The starting design is an 83-residue minibinder that lays its second helix against the target, a fungal endo-chitosanase.

Target: MHVLSTLILSSVGLASAFDVPANLQAIYDAHKSGDCKKTLSSGYDDGTKGTTDMGYCGDIDGVIFLHSTKGAYADMDIDCDGVNRSAGDCANDGSGQDETAFKSEVADYGIEDLDANLHPYVVFGNEGSSPSFMPDEHGMEHLSVMAVVCGGKLHYGIWGDTNGATSTGEASISLAKLCFPNEGITGNSGHGDKDVLYIGFTGTDAVPGSDADWSAKDSKTFEASIKSLGDKLVAGLGGSTDSKVTTGGSAASFVTSAKATTSIKDKSTTSTTKTKTRTLSSTPASTKTGSSCRQD

Starting binder: GRPLTPEEREDLAELRAELADLQRRYAEVLAEHAEAERAIAARRDPSEEQQRLDRRLKVTLIVALRYLGKRMVEVRTDIAALQ

In silico complex, binder last:
Amino acid sequence: MHVLSTLILSSVGLASAFDVPANLQAIYDAHKSGDCKKTLSSGYDDGTKGTTDMGYCGDIDGVIFLHSTKGAYADMDIDCDGVNRSAGDCANDGSGQDETAFKSEVADYGIEDLDANLHPYVVFGNEGSSPSFMPDEHGMEHLSVMAVVCGGKLHYGIWGDTNGATSTGEASISLAKLCFPNEGITGNSGHGDKDVLYIGFTGTDAVPGSDADWSAKDSKTFEASIKSLGDKLVAGLGGSTDSKVTTGGSAASFVTSAKATTSIKDKSTTSTTKTKTRTLSSTPASTKTGSSCRQD
Amino acid sequence: GRPLTPEEREDLAELRAELADLQRRYAEVLAEHAEAERAIAARRDPSEEQQRLDRRLKVTLIVALRYLGKRMVEVRTDIAALQ
Repeated sequence: MHVLSTLILSSVGLASAFDVPANLQAIYDAHKSGDCKKTLSSGYDDGTKGTTDMGYCGDIDGVIFLHSTKGAYADMDIDCDGVNRSAGDCANDGSGQDETAFKSEVADYGIEDLDANLHPYVVFGNEGSSPSFMPDEHGMEHLSVMAVVCGGKLHYGIWGDTNGATSTGEASISLAKLCFPNEGITGNSGHGDKDVLYIGFTGTDAVPGSDADWSAKDSKTFEASIKSLGDKLVAGLGGSTDSKVTTGGSAASFVTSAKATTSIKDKSTTSTTKTKTRTLSSTPASTKTGSSCRQD
Repeated sequence: GRPLTPEEREDLAELRAELADLQRRYAEVLAEHAEAERAIAARRDPSEEQQRLDRRLKVTLIVALRYLGKRMVEVRTDIAALQ
């Protein structure tokens, strides 16, 4: 491995570090035109008002990903939340917010909050809306690694924010610029094609913690600090693709390790969860302002 | 400037009412967030489950504040476009 890094640096590699591995490419190809069989939640919009065709798919154990009922993926809208939210190409985003959803947890790593210009992150999950989806109630950890297939390449970010409404397909400007360096990405201008696969990994093993370079001065440095963990997580998906026919031997053998720990026995405690958190399900009032900006 | 049409005056009044409602809701959630932070800071030896619930509550409140803040910016922009 370490010997190979020299090779990559010195030549135009057909095998750049961010090529999509065959197992992940097979997952991408299989769901690009196929249905999600295990829908965790659905009814989210793709950025076009009135659409309800996006959902969270659980077809692959240990993974949650965005998927469209139209047999496609998501776009990439731009998030400019956190520190320095008006800096650089975020300056034209008048709606950026001062805080990401996980600000108080990021502080444990010695920074005030995420910086959308520096930290590649995904906005994942939908809270305070109907429908709603909280990935951490499905086993994703806050600030865990996410894999993103975009522009025919693989990039890594973290689950760094969540949406207060029903929109999907949103990432920090830094992640969008890694994915689409030649598309003129700004706070108001993202990637419109519905071809981005966002993958969240469940379990505490997906959390880079102090191993990530939270104080990095650019997005490539931050991404590099989580790449080893991301590559390990993506390599773990290879068990699914081996079912296709490894010639040898066959087929039947590799599956099963995934489910053992999910036997959470306690549905009887559901009655204690009446924590009346203000889930913001009453946010419908905010939808009427719309676009009817009248002038004249 | 130029006087607004009757339709534009109605639109402006609705936008101003919406902004006032958003500001009130923002202040309420901000107070809830401050109360939650004091309560969390006062806990002694919280269990893992309590810590999880506390993190969940903080996220819920922050997401609410950000949503309301974003709506206020959008509504202020629409108001400015009429003036």

Binder R56 forms salt bridges with target E127 and D136, while binder R66 pairs with D161 and hydrogen-bonds to the backbone of E99 and T162. Binder R55, V59, V63 and A64 rest against target E105, F102, E127 and L280, respectively. All structures here are computed, so every effect on binding is a prediction rather than a measurement.

Q: Do E to I at position 18, R to Y at position 56 and Y to H at position 67 strengthen the binder's hold?

A: No, predicted binding gets far weaker, and the mutant finds no reliable placement. Tyrosine cannot replace R56's salt bridges to target E127 and D136, a plausible cause, though the edits are not tested separately.

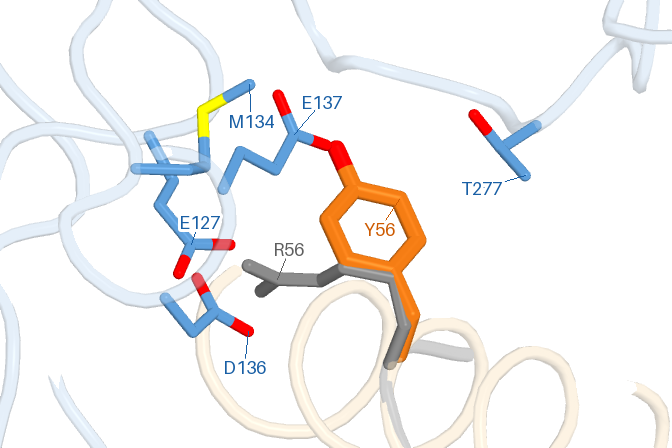
R to Y at position 56, overlaid near target E127 and D136, with the old side chain gray, the new orange and target residues blue. These views use one predicted model apiece and draw its polar contacts as dashes; only those that persist from model to model count as bonds in the text.

Q: Would the binder bind better or worse after E to D at position 7 and K to E at position 58?

A: Worse, by prediction. Position 7 has no steady target contact, and position 58 only grazes target S104 either way. The binder shifts, and its R66 loses the hydrogen bond to E99's backbone. Added negative charge may suit this acidic surface poorly.

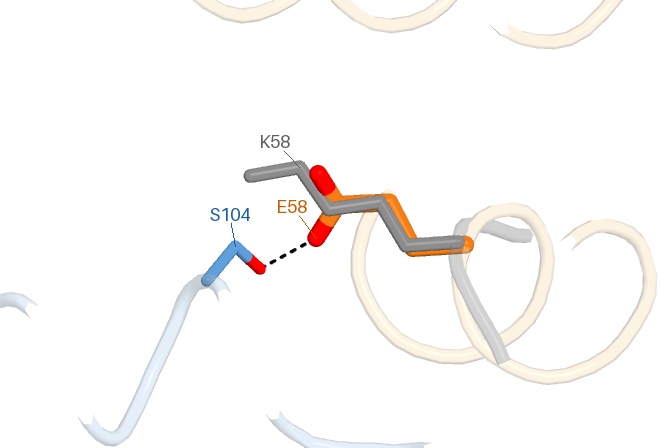
K to E at position 58, overlaid beside target S104.

Q: Is R to I at position 55 likely to strengthen binding?

A: No, it is predicted to weaken it greatly, leaving no dependable pose. Arginine lies along target E105, and a short, branched hydrocarbon probably makes a poor neighbor for that carboxylate.

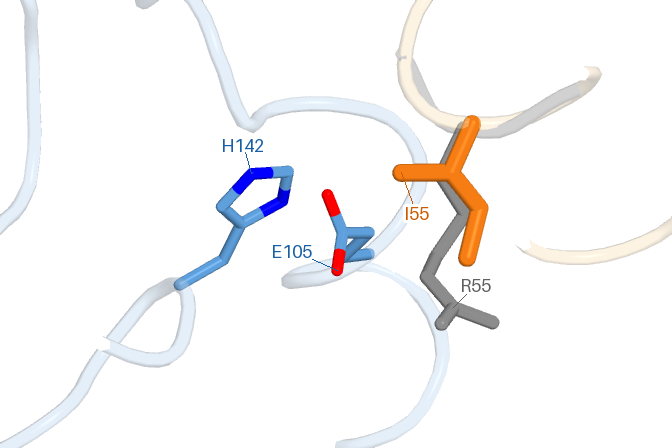
R to I at position 55, overlaid near target E105 and H142.

Q: Is the mutant with R to E at position 55 and V to A at position 73 a weaker or stronger partner?

A: Much weaker, the prediction suggests, again without a credible pose. Binder V73 has no steady target contact to lose, so suspicion falls on placing an acid beside target E105.

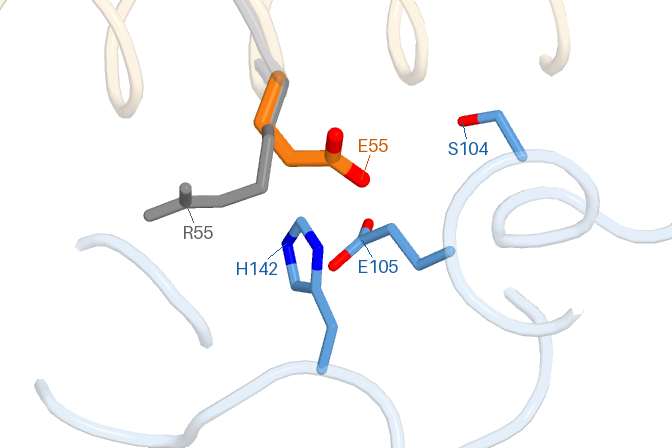
R to E at position 55, overlaid near target S104, E105 and H142.

Q: True or false: relative to the baseline, still the starting design, K to F at position 58 would favor binding.

A: False; it is expected to disfavor binding. The ring sits more fully against target S104, but the binder moves: its T60 gains a hydrogen bond to target E127 while V63 loses contact there. More local contact need not improve the whole fit.

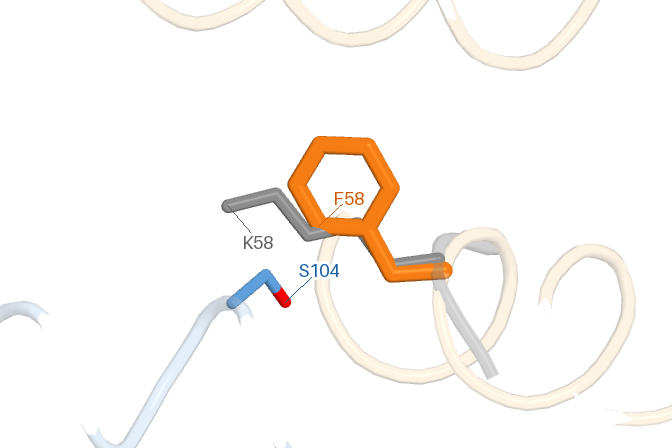
K to F at position 58, overlaid beside target S104.

Q: Do E to D at position 32 and L to E at position 65 strengthen the binder's hold?

A: Yes, predicted binding strengthens, and this mutant becomes the baseline. The contacts explain little: D32 has no steady partner, and E65 sits near the like-charged target E99. A shift in pose does bring binder V59 against target A101.

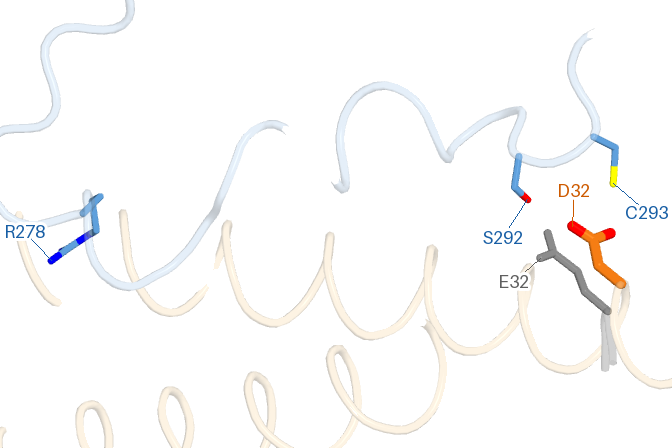
E to D at position 32, with target R278, S292 and C293.

Q: Would the binder bind better or worse after E to Q at position 18 and R to Q at position 55?

A: Worse, it is predicted. In the current baseline, binder E18 hydrogen-bonds to target S281 and R55 forms a salt bridge with E105. Both interactions disappear. Q55 hydrogen-bonds to S104 and E105 instead, but apparently does not make up the loss.

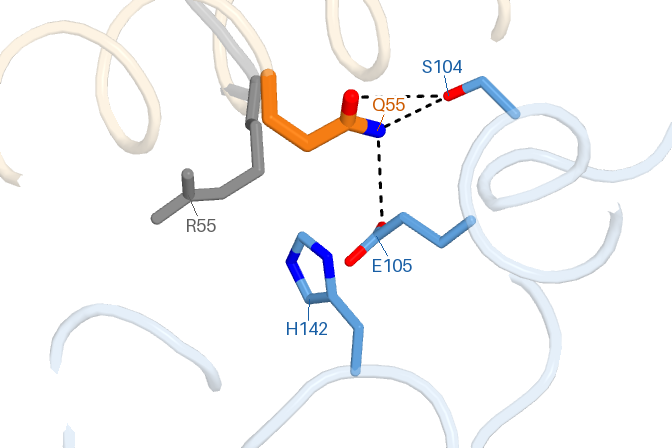
R to Q at position 55, overlaid near target S104, E105 and H142.

Q: Are H to Q at position 33 and K to R at position 58 likely to strengthen binding?

A: Yes, according to the prediction, and both edits enter the baseline. The pose shifts, but Q33 has no steady target contact and R58, like the lysine, just brushes target S104. These contacts leave the gain unexplained.

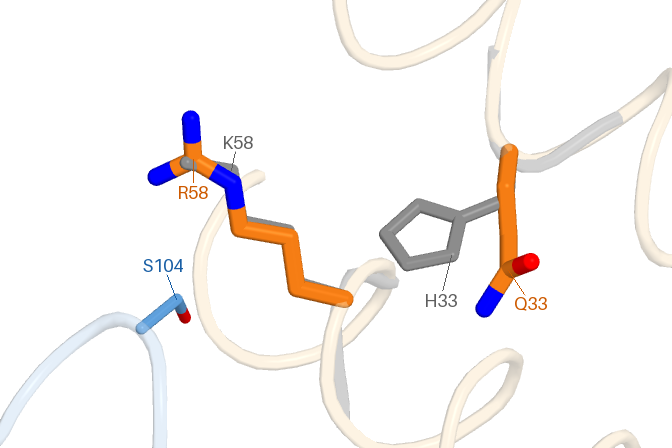
K to R at position 58 and H to Q at position 33, overlaid, with target S104.

Q: Is the mutant with R to Q at position 66 a weaker or stronger partner?

A: Stronger, as modeled, so Q66 is kept. Glutamine trades salt bridges with target D81 and D161 for hydrogen bonds, keeps the bond to E99's backbone and gives up the one to T162. Binder I62 leaves E99, but V63 settles against T162, and Y67 against G164 and A165. The shorter side chain may let the helix seat better.

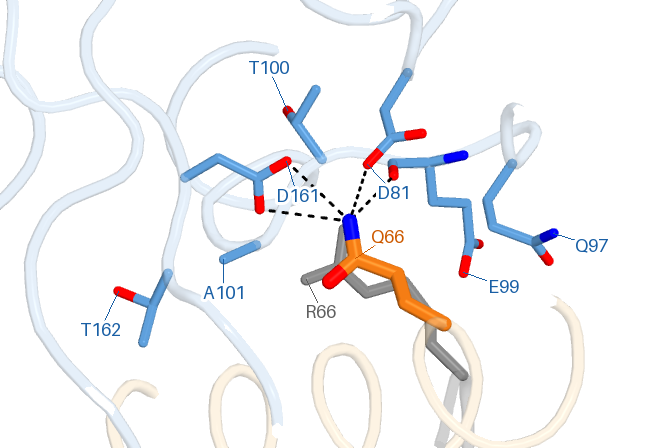
R to Q at position 66, among target D81, Q97, E99, D161 and T162.

Q: True or false: relative to the baseline, Q to L at position 66 would favor binding.

A: False; predicted binding falls sharply, and the binder adopts a different pose. Leucine still touches target Q97 but cannot hydrogen-bond to D81, D161 or E99's backbone. With similar size failing to substitute, glutamine's polar tip seems to matter.

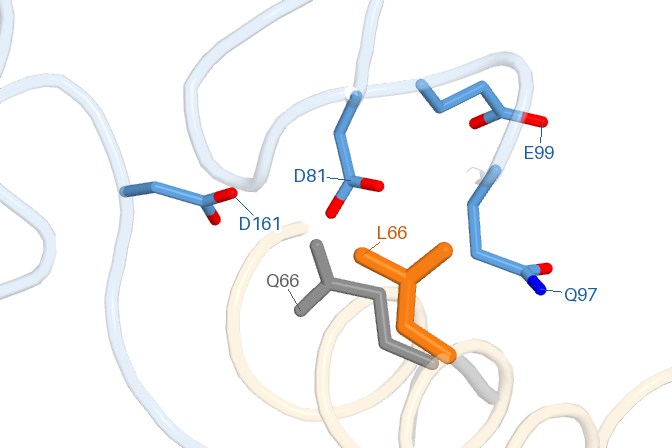
Q to L at position 66, overlaid among target D81, Q97, E99 and D161.

Q: Do T to R at position 60 and I to Y at position 62 strengthen the binder's hold?

A: No, modeled binding gets weaker. Binder R60 lies against target E127 and M134 and pairs with E137, while Y62 keeps the A101 contact and hydrogen-bonds to E99. These contacts come in a different pose, so the added bulk may disturb the helix's seating.

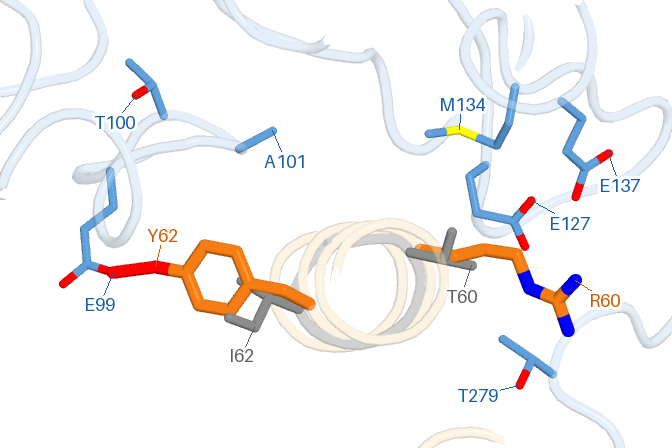
T to R at position 60 and I to Y at position 62, overlaid near target E99, A101, E127, M134 and E137.

Q: Would the binder bind better or worse after R to K at position 55, A to Q at position 64 and E to L at position 65?

A: Better, by prediction, and all three edits carry forward. K55 keeps the salt bridge to target E105 and also meets H142, Q64 reaches P284, and restoring L65 removes the like charge beside E99. Binder Q33 and I62 now engage E99, and V73 meets G94. No single edit can claim the gain.

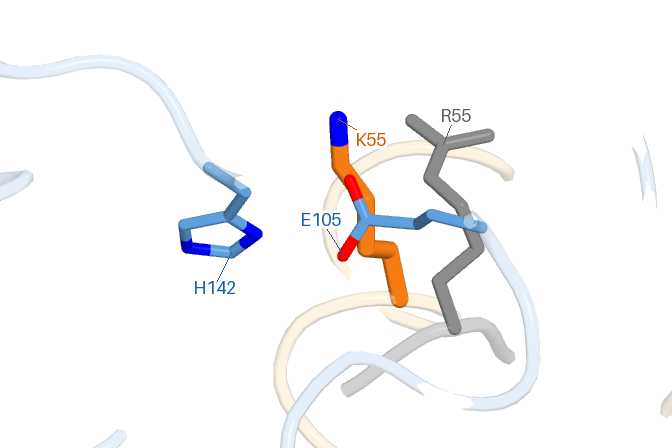
R to K at position 55, beside target E105 and H142.

Q: Is L to F at position 15 likely to strengthen binding?

A: No, it is predicted to be about neutral, so the baseline stays. Leucine rests against target K276, while phenylalanine finds no steady partner, suggesting that this contact contributes little.

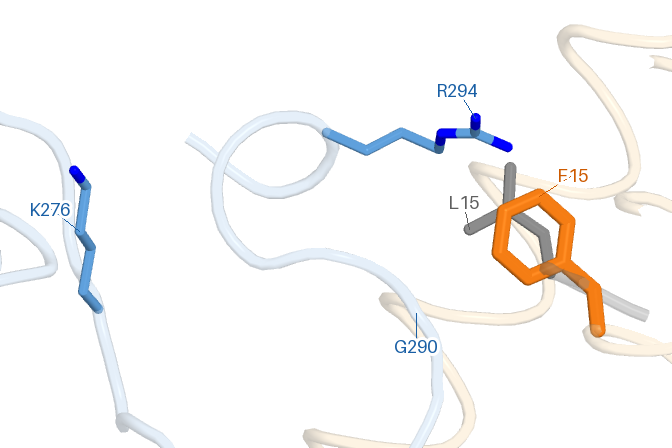
L to F at position 15, with target K276, G290 and R294.

Q: Is the mutant with T to Y at position 60 and D to Q at position 78 a weaker or stronger partner?

A: Apparently neither, as computed, and the edits are not kept. Y60 leans on target E127 in place of threonine's hydrogen bond, perhaps an even exchange. Position 78 trades glancing contact with target K274 and K276 for an equally faint one with L280.

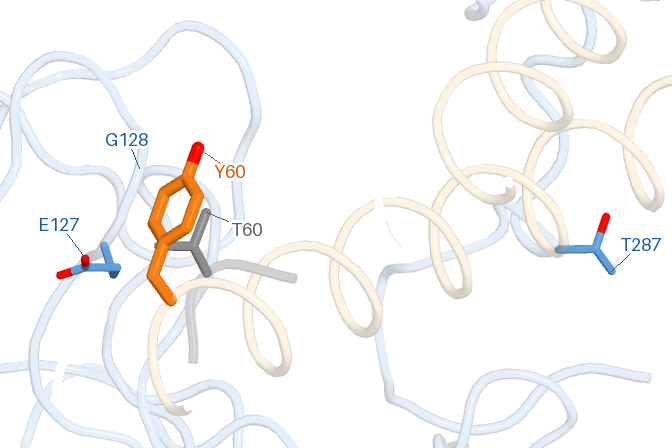
T to Y at position 60, with target E127, G128 and T287.

The best design, predicted to bind far better than the start, carries D32, Q33, K55, R58, Q64 and Q66: GRPLTPEEREDLAELRAELADLQRRYAEVLADQAEAERAIAARRDPSEEQQRLDKRLRVTLIVQLQYLGKRMVEVRTDIAALQ

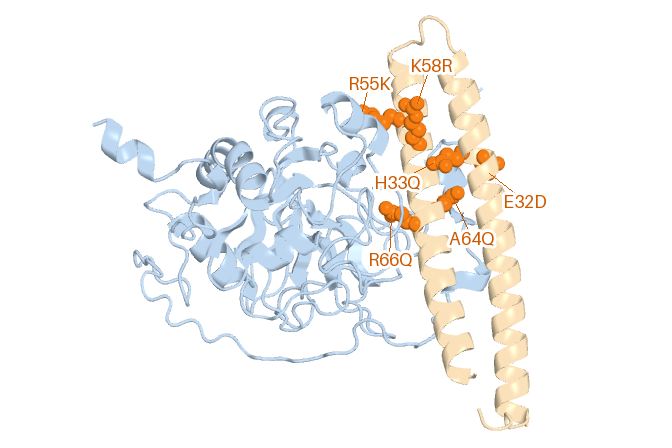
The final complex, with the target pale blue, the binder pale orange and side chains that differ from the start as orange spheres.

What does this target want? The predictions favor a helix that meets its acidic surface with positive charge at chosen places: lysine or arginine at binder position 55 for target E105, R56 for E127 and D136, and K70 for D79 and D81. At position 66 they prefer glutamine, hydrogen-bonding to D81, D161 and E99's backbone, over arginine and especially leucine. Binder V59, I62, V63, Y67 and V73 supply close packing, though the contribution of each is not isolated, and position 58 fares best in designs that keep it basic.

The predictions argue against hydrophobic or acidic replacements at 55 and 58 and, less certainly, against removing R56 or enlarging 60 and 62 together. They favor a well-seated helix over any one added contact.